Scientist: The target is NrdI, the class Ib ribonucleoside-diphosphate reductase assembly flavoprotein of Corynebacterium heidelbergense.

Target sequence: MERPRETGVAWCTTMNPSSWSTMSHEHTPLAYYWSSPSGNTKALADKLQCETRPIGEGATAPYILITPTYEQPRAGNTIPPQVARWLENNHSLLVGVIGTGNRNFGGLFCRAAVDVSTTYRVPVLHRCELRGTDADTRTIDAGIAQHFDTLTRLRGIT

Starting minibinder: SLQDLILEATEAAEKRWLKLRRRQKRERREAQGEGGEEEEEKEKAREEAGEPVEDDPALSKDVPAAPIGFMIEAHLRLMAALQ

Predicted complex (target, then binder):
């Protein structure tokens, strides 16, 4: 299947990741993350071209959240408590969510990202295993560069 | 539930990307004079099992933003349908 013209054409004029440093955005792309002691989510965040920050201090600009799934197999408790608490006061600037996870969890793979999307009505942008591959990093970098302004507008952020 | 619908939309967008990627790999093999039907079936099975996608720099050059674009589109269609 070729890229659908109604969707692919609309954003096929995008820059590739190698052009990141010259891309102009209405809001500077930003991601917040929380990472368990395993360090997988931090390692992914550290590979990205956009600015990343650990959660903690309040968000003052539009941002994408990167979160692991907290607890194997509790379907009602997939968002890490640290992330859930921080989002209670920081969700107004949240524009999208990326999940890190483990395929061994089956149906709970990256479930926290789905639950954040359910709670706050923001898109799940990407799901990847552990700290991600080079393909994941490239996909995320390109997607953020191309779509960050669209994401902020969809949330009603000017 | 909304959670189920969001998961379904997410999975559909990811599957749409994997189909596109598989098609592009098939087209590259055919351009190089290589048959690939058995290999394509194996790739599809790995993708359906959720195995990690290998980096393919040739695919990355042409469609770097498409997977996240598919995810945003699926989300918007779902939100509109819930109105």
């Amino acid at each position: 299947m070729e890229r659908p013209r109604e969707t692919g054409v609309a954003w096929c004029t995008t820059m590739n990741p190698s052009s990141w440093s010259t891309m102009s955005h209405e809001h500077t792309p930003l991601a917040y993350y929380w990472s368990s002691p395993s360090g997988n989510t931090k390692a992914l965040a550290d590979k990205l071209q956009c600015e990343t920050r650990p959660i903690g201090e309040g968000a003052t600009a539009p941002y994408i959240l990167i979160t692991p799934t907290y607890e194997q197999p509790r379907a009602g408790n997939t968002i890490p408590p640290q992330v859930a608490r921080w989002l209670e006061n920081n969700h107004s600037l949240l524009v999208g969510v990326i999940g890190t996870g483990n395929r061994n969890f089956g149906g709970l793979f990256c479930r926290a990202a789905v639950d954040v999307s359910t709670t706050y009505r923001v898109p799940v942008l990407h799901r990847c295993e552990l700290r991600g591959t080079d393909a994941d990093t490239r996909t995320i970098d390109a997607g953020i560069a191309q779509h960050f302004d669209t994401l902020t507008r969809l949330r009603g952020i000017t | 539930s909304l959670q189920d619908l969001i998961l379904e939309a997410t999975e559909a967008a990811e599957k749409r990307w994997l189909k596109l990627r598989r098609r592009q790999k098939r087209e590259r093999r055919e351009a190089q004079g290589e048959g690939g039907e058995e290999e394509e079936e194996k790739e599809k099975a790995r993708e359906e099992a959720g195995e990690p996608v290998e980096d393919d720099p040739a695919l990355s050059k042409d469609v770097p933003a498409a997977p996240i674009g598919f995810m945003i589109e699926a989300h918007l269609r779902l939100m509109a349908a819930l109105q």

Colleague: Every structure and binding effect we discuss is a computed prediction, not a measurement.

Scientist: Take p.Phe70Asn with p.Met79Tyr, in the binder's third helix. Phe70 has no stable target contact, and Met79 touches target Arg121. Is this mutant a stronger binder?

Colleague: No, it is predicted to bind about as well. Tyr79 still meets Arg121 and Asn70 stays unengaged, while binder His75 shifts its hydrogen bond from the backbone of target Arg121 to that of Val124. The starting design remains our template, the best so far.

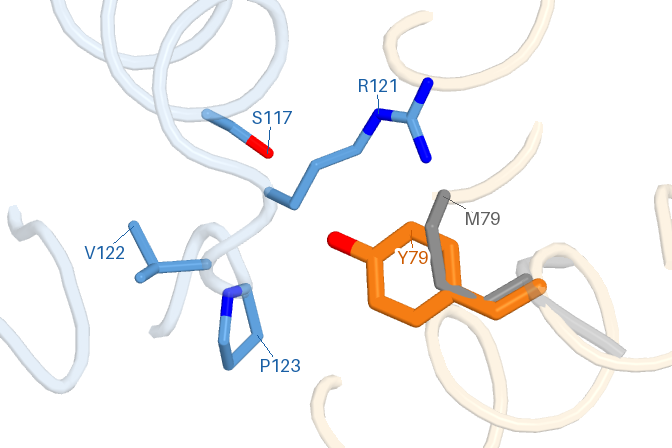
p.Met79Tyr near target Arg121 and Pro123, with the old side chain gray, the new one orange and target residues blue. Throughout, dashed lines are the polar contacts of just the one model drawn; a bond that most other predictions lack is treated as absent in the text.

Scientist: Binder Ile6, in the first helix, touches target Val114, Ser117 and Thr118; Ile68, in the third, touches target Leu125, Thr139, Gly143 and His147. Would p.Ile6Leu with p.Ile68Val make a stronger or weaker binder?

Colleague: Neither; the prediction is comparable. Leu6 keeps its partners and Val68 gives up only Thr139, so these conservative hydrophobic swaps seem tolerated. The template stays.

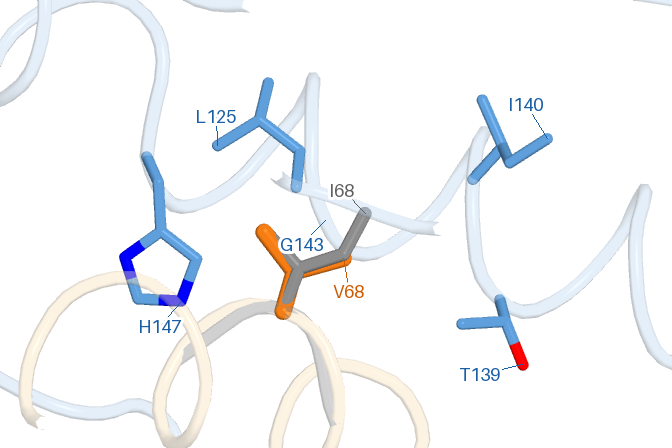
p.Ile68Val beside target Leu125, Gly143 and His147.

Scientist: In the first helix, Leu7 rests on target Val114 and Thr10 on target Arg127. What is the expected outcome of p.Leu7Asp with p.Thr10Asp?

Colleague: Likely severely impaired, with no reliable bound structure. Carboxylates may be costly to shield from water near Val114, and aspartate favors helices poorly, but neither mutation can be singled out.

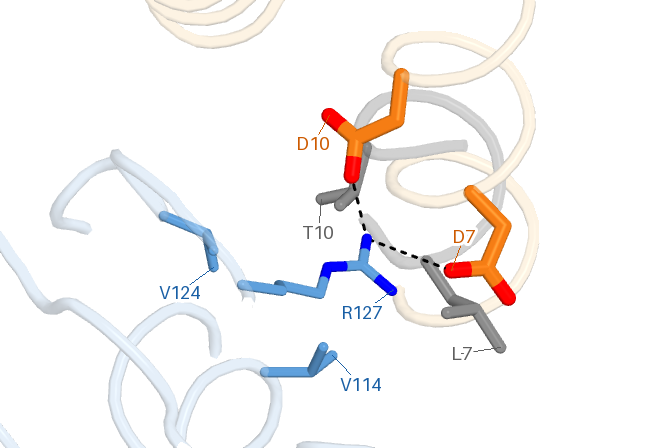
p.Leu7Asp and p.Thr10Asp with target Val114, Val124 and Arg127.

Scientist: Characterise p.Leu7Gln with p.Phe70Tyr, again replacing the leucine on target Val114 and the unengaged phenylalanine.

Colleague: Neutral in the model, so neither is kept. Gln7 still touches Val114, and Tyr70 finds no partner. The binder shifts, and its Asp4 forms a salt bridge with target Arg111. Position 7 apparently accepts an uncharged polar residue.

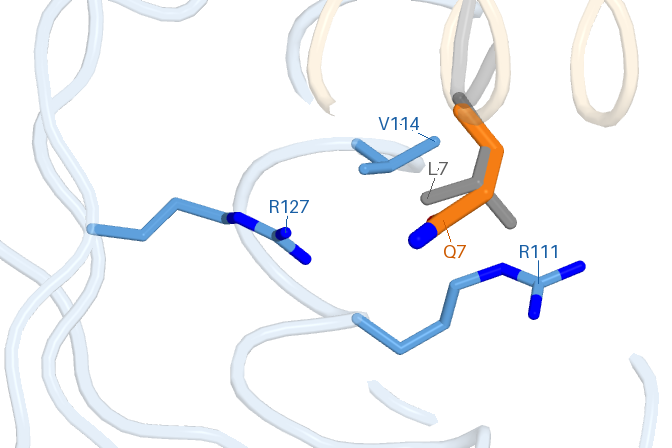
p.Leu7Gln near target Arg111, Val114 and Arg127.

Scientist: Near the binder's N-terminus, Leu2 and Gln3 touch target Thr118, and Leu2 also reaches target Arg121. Suppose p.Leu2Gln and p.Gln3Met were present. Would it become a poorer binder?

Colleague: No, it is modelled as about as good, and the template stands. Gln2 only grazes its partners, while Met3 turns to target Arg111. This helix end looks adaptable.

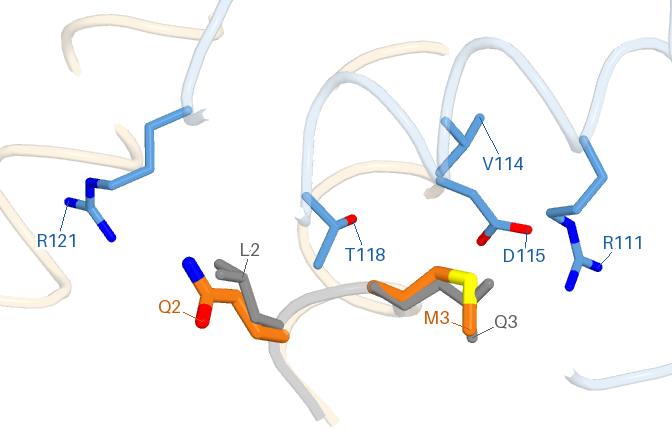
p.Leu2Gln and p.Gln3Met near target Arg111, Thr118 and Arg121.

Scientist: In the third helix, Pro64 touches target Ala142 and Glu73 has no lasting partner. Would p.Pro64Tyr with p.Glu73Arg bind better or worse than the template?

Colleague: Better, by prediction, and this mutant becomes the template. Tyr64 lies against target Arg138 and Thr139, while Arg73 stays unengaged. The ring may cover more surface, or losing proline may suit the helix, though the charge reversal could also contribute.

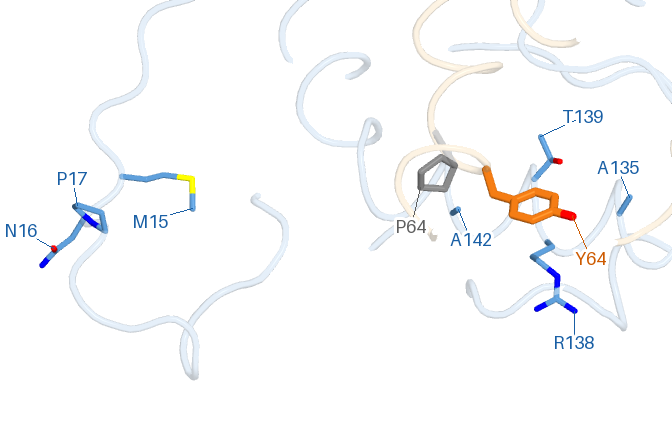
p.Pro64Tyr near target Arg138, Thr139 and Ala142.

Scientist: Binder loop residue Asp55 forms a salt bridge with target Arg138 and touches Ala135 and the like-charged Asp134. His75, in the third helix, touches target Arg121, Val122 and Pro123, hydrogen bonding to the Arg121 backbone. Is p.Asp55Gln with p.His75Asn a stronger binder?

Colleague: No, it is predicted to be weaker. Gln55 keeps its neighbors but loses the salt bridge, and Asn75 retains only Pro123. Either loss could outweigh relieving the repulsion from Asp134.

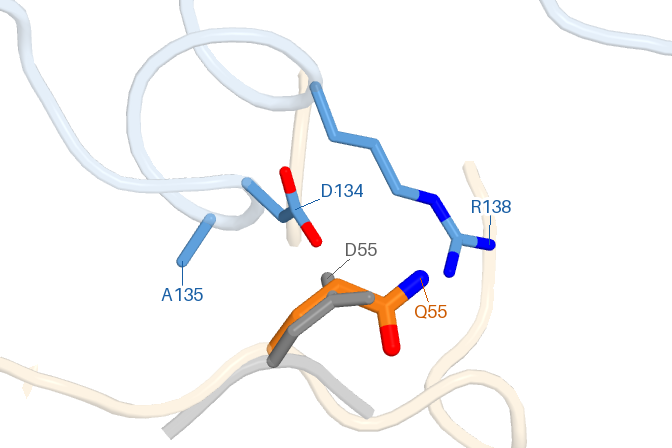
p.Asp55Gln with target Asp134, Ala135 and Arg138, the old binder laid onto the new pose.

Scientist: Would p.Pro57Phe with p.His75Ile make a stronger or weaker binder? Loop residue Pro57 rests on target Arg138, and His75 has that hydrogen bond to target Arg121.

Colleague: Much weaker in the model, with no trustworthy pose. Isoleucine's side chain cannot hydrogen bond, and both mutants lacking His75 suffer, which suggests it matters. Phe57 might also disturb the loop.

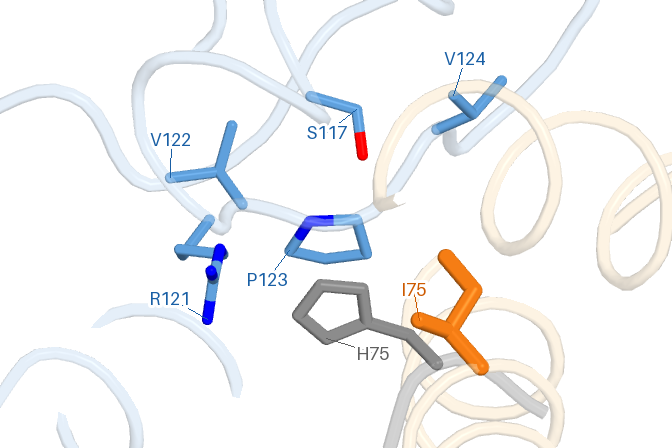
p.His75Ile near target Arg121, Val122 and Pro123, laid onto the template's pose.

Scientist: In the third helix, Lys61 brushes target Ala142 and Met79 touches target Arg121. What do you expect from p.Lys61Gln with p.Met79Ser?

Colleague: Likely comparable, so neither carries forward. Gln61 touches and hydrogen bonds to target Trp11, while Ser79 loses contact and binder His75 loses its hydrogen bond. Gains may offset losses, but that bond is apparently dispensable here.

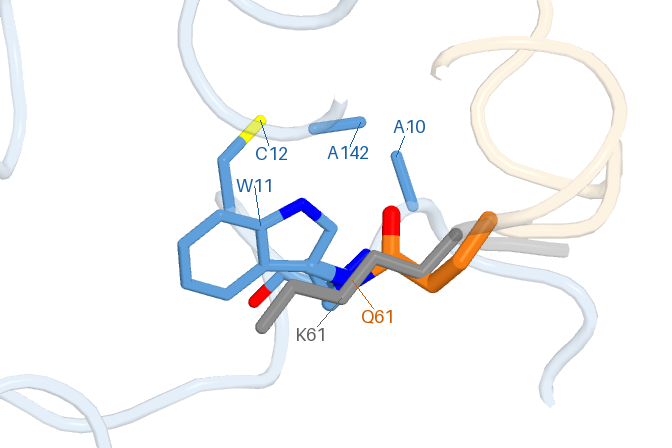
p.Lys61Gln with target Trp11 and Ala142, the old binder laid onto the new pose.

Scientist: Characterise p.Ile72His with p.Gln83Ser. Ile72, in the third helix, sits against target His147 and Leu151; the binder's terminal Gln83 has no steady partner.

Colleague: Strongly unfavourable for predicted binding. The binder shifts, His72 meets target Thr150 and Leu154 instead, and Ser83 stays free. The rigid imidazole probably fits poorly in isoleucine's place.

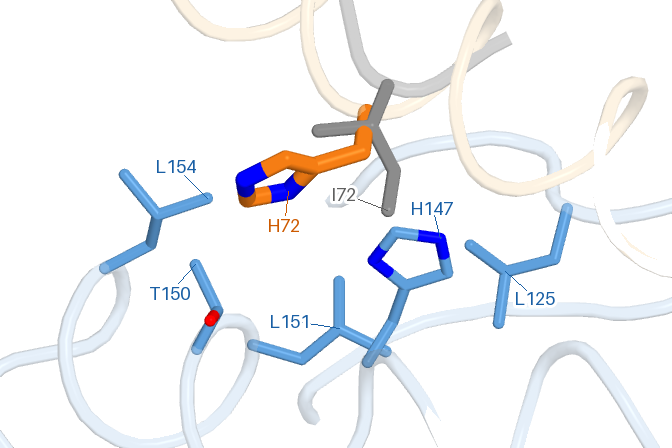
p.Ile72His among target His147, Thr150, Leu151 and Leu154.

Scientist: In that helix, Pro67 touches target Thr139, and Ile68 touches target Leu125, Gly143 and His147. With p.Pro67Lys and p.Ile68Phe, would this become a poorer binder?

Colleague: No, a better one by prediction, and it becomes the template. Lys67 keeps Thr139 and hydrogen bonds to target His126. Phe68 keeps its partners and adds target Ile140 and Ile144. The ring plausibly fills a hydrophobic pocket, with Gly143 leaving room, although the mutations arrive together.

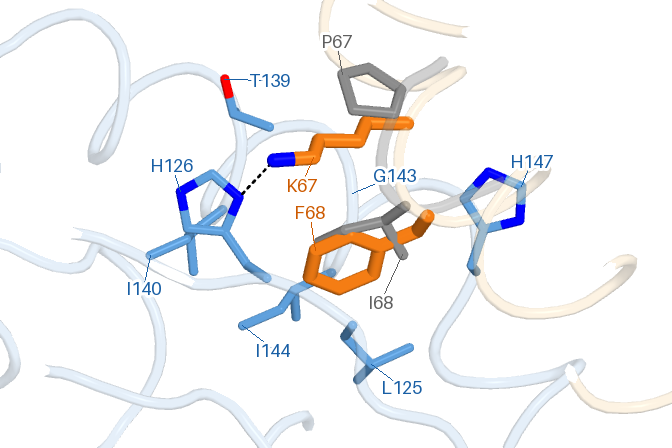
p.Pro67Lys and p.Ile68Phe with target Leu125, His126, Ile140, Gly143 and Ile144.

Scientist: In the first helix, Glu11 only skims target Arg127 and Lys15 has no stable contact. Would p.Glu11Asp with p.Lys15Arg bind better or worse?

Colleague: Neither; computed binding is about the same, and the template holds. Asp11 forms a salt bridge with Arg127, and Arg15 stays unengaged. Binder Glu14 already pairs with that arginine, so another acid may add little.

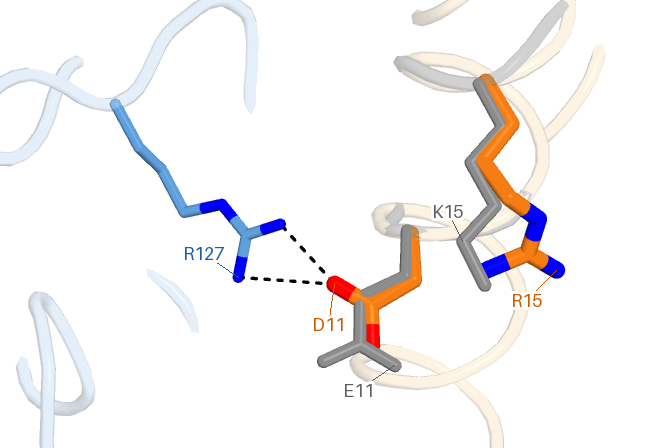
p.Glu11Asp and p.Lys15Arg with target Arg127.

Scientist: Binder Leu7 touches target Val114, and Met71, in the third helix, lies on target Val124 and Leu125. Is p.Leu7Arg with p.Met71Asn a stronger binder?

Colleague: No, it is predicted to be far weaker, without a dependable pose. Short, polar asparagine would cover those hydrophobic residues poorly. Charge at position 7 may hurt too, given the aspartate mutant and the tolerated glutamine.

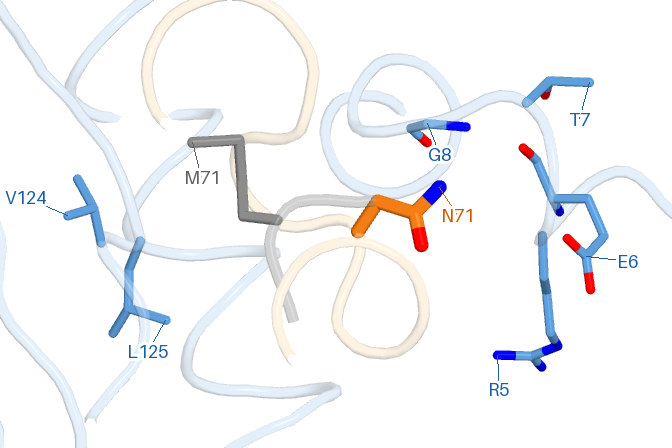
p.Met71Asn beside target Val124 and Leu125.

Scientist: Binder Asp4 just grazes target Arg111, and Leu76, in the third helix, touches target Leu154. Would p.Asp4Asn with p.Leu76Glu be stronger or weaker?

Colleague: Neither; it is modelled as comparable and is not kept. Both contacts persist. Position 76 probably lies at the rim, where glutamate can touch leucine while keeping its charge in water.

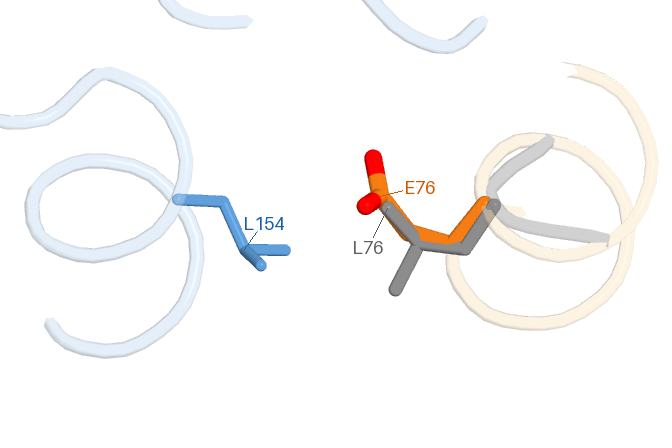
p.Leu76Glu beside target Leu154.

Scientist: Binder Lys67 hydrogen bonds to target His126 and touches Thr139; Ile72 touches target Leu125, His147 and Leu151. What is expected of p.Lys67Ile with p.Ile72Gln?

Colleague: Likely comparable, leaving the template in place. Ile67 makes only glancing contact, Gln72 meets target Leu151 and Leu154, and binder Asp62 gains a hydrogen bond to target Gln146. Flexible glutamine may fit where histidine struggles, so polarity alone seems acceptable at 72.

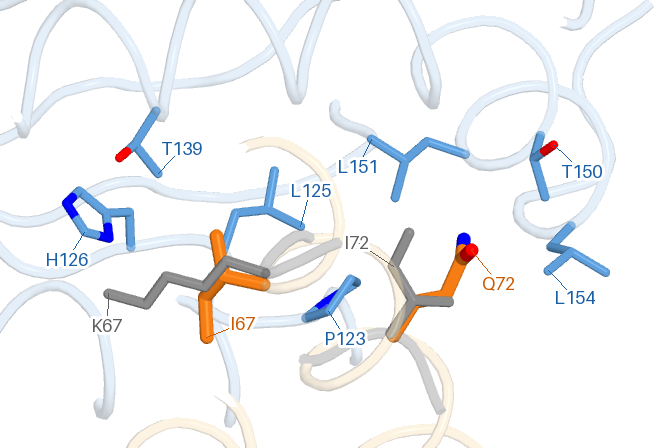
p.Lys67Ile and p.Ile72Gln with target His126, Thr139, Leu151 and Leu154.

Scientist: Characterise p.Phe68Tyr with p.Met79Ala. Phe68 nestles among target Leu125, Ile140, Gly143, Ile144 and His147, while Met79 touches target Arg121.

Colleague: Strongly unfavourable in the prediction, with no convincing complex. Position 79 tolerates serine in an earlier mutant, so suspicion falls on tyrosine, whose hydroxyl may be crowded or buried without a partner.

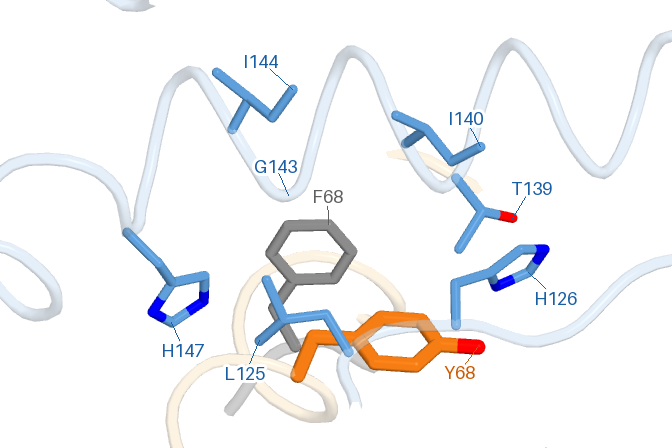
p.Phe68Tyr among target Leu125, Ile140, Gly143 and Ile144, laid onto the template's pose.

Scientist: Binder Leu2 touches target Thr118, and Met71 covers target Val124 and Leu125. With p.Leu2Ser and p.Met71Trp, would it become a poorer binder?

Colleague: Yes, a far poorer one in the model. Ser2 hardly reaches Thr118, and binder Leu7 loses target Val114. Trp71 keeps its partners and adds target His126 and Arg127, so its contacts alone don't explain the drop. With glutamine tolerated at 2, tryptophan's bulk is the likelier cause.

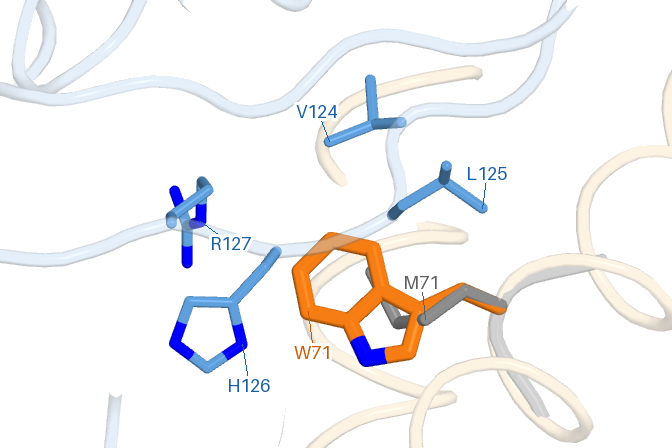
p.Met71Trp against target Val124, Leu125, His126 and Arg127.

Scientist: Binder Tyr64 rests on target Arg138 and Thr139, and Lys67 touches Thr139 and hydrogen bonds to target His126. Would p.Tyr64Asn with p.Lys67Met bind better or worse?

Colleague: Neither; predicted binding is about the same, so the template stays. Asn64 keeps only Arg138 and Met67 only Thr139, while binder Asp62 again bonds to target Gln146. Neither the tyrosine ring nor the lysine's hydrogen bond looks essential.

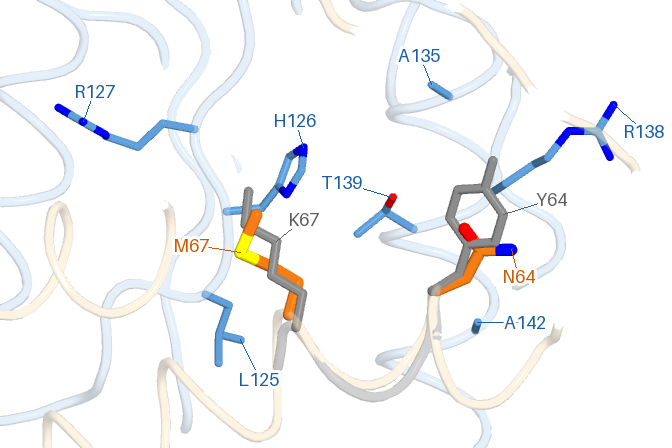
p.Tyr64Asn and p.Lys67Met near target His126, Arg138 and Thr139.

Scientist: Which design is best overall?

Colleague: The template carrying p.Pro64Tyr, p.Pro67Lys, p.Ile68Phe and p.Glu73Arg. It has a confidently modelled interface and is predicted to bind far better than the start.

Its sequence: SLQDLILEATEAAEKRWLKLRRRQKRERREAQGEGGEEEEEKEKAREEAGEPVEDDPALSKDVYAAKFGFMIRAHLRLMAALQ

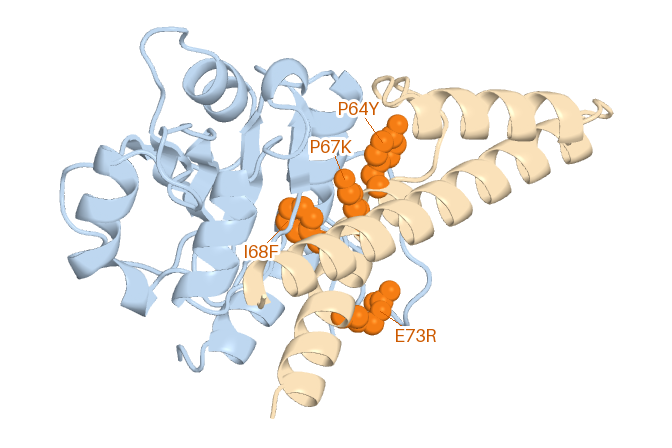
The whole final complex, with the target pale blue, the binder pale orange and side chains that differ from the start as orange spheres.

Scientist: What does this target want from a binder?

Colleague: The predictions favor a third helix with a well-fitted hydrophobic center: phenylalanine at 68 reaching target Ile140 and Ile144, methionine at 71 over target Val124 and Leu125, and isoleucine or flexible glutamine at 72 by target Leu151. They favor histidine at 75 along target Arg121 to Pro123, and residues other than proline at 64 and 67.

Around that center, the favored designs have an aliphatic residue at 6 and an uncharged one at 7 against target Val114, with binder Glu14 and Asp55 pairing with target Arg127 and Arg138. Binder positions 2, 3, 76 and 79 look forgiving.

The predictions argue against charge at 7, tyrosine at 68, asparagine or tryptophan at 71, histidine at 72, and asparagine or isoleucine at 75. Every mutant carries paired mutations, so these preferences for individual positions remain inferences.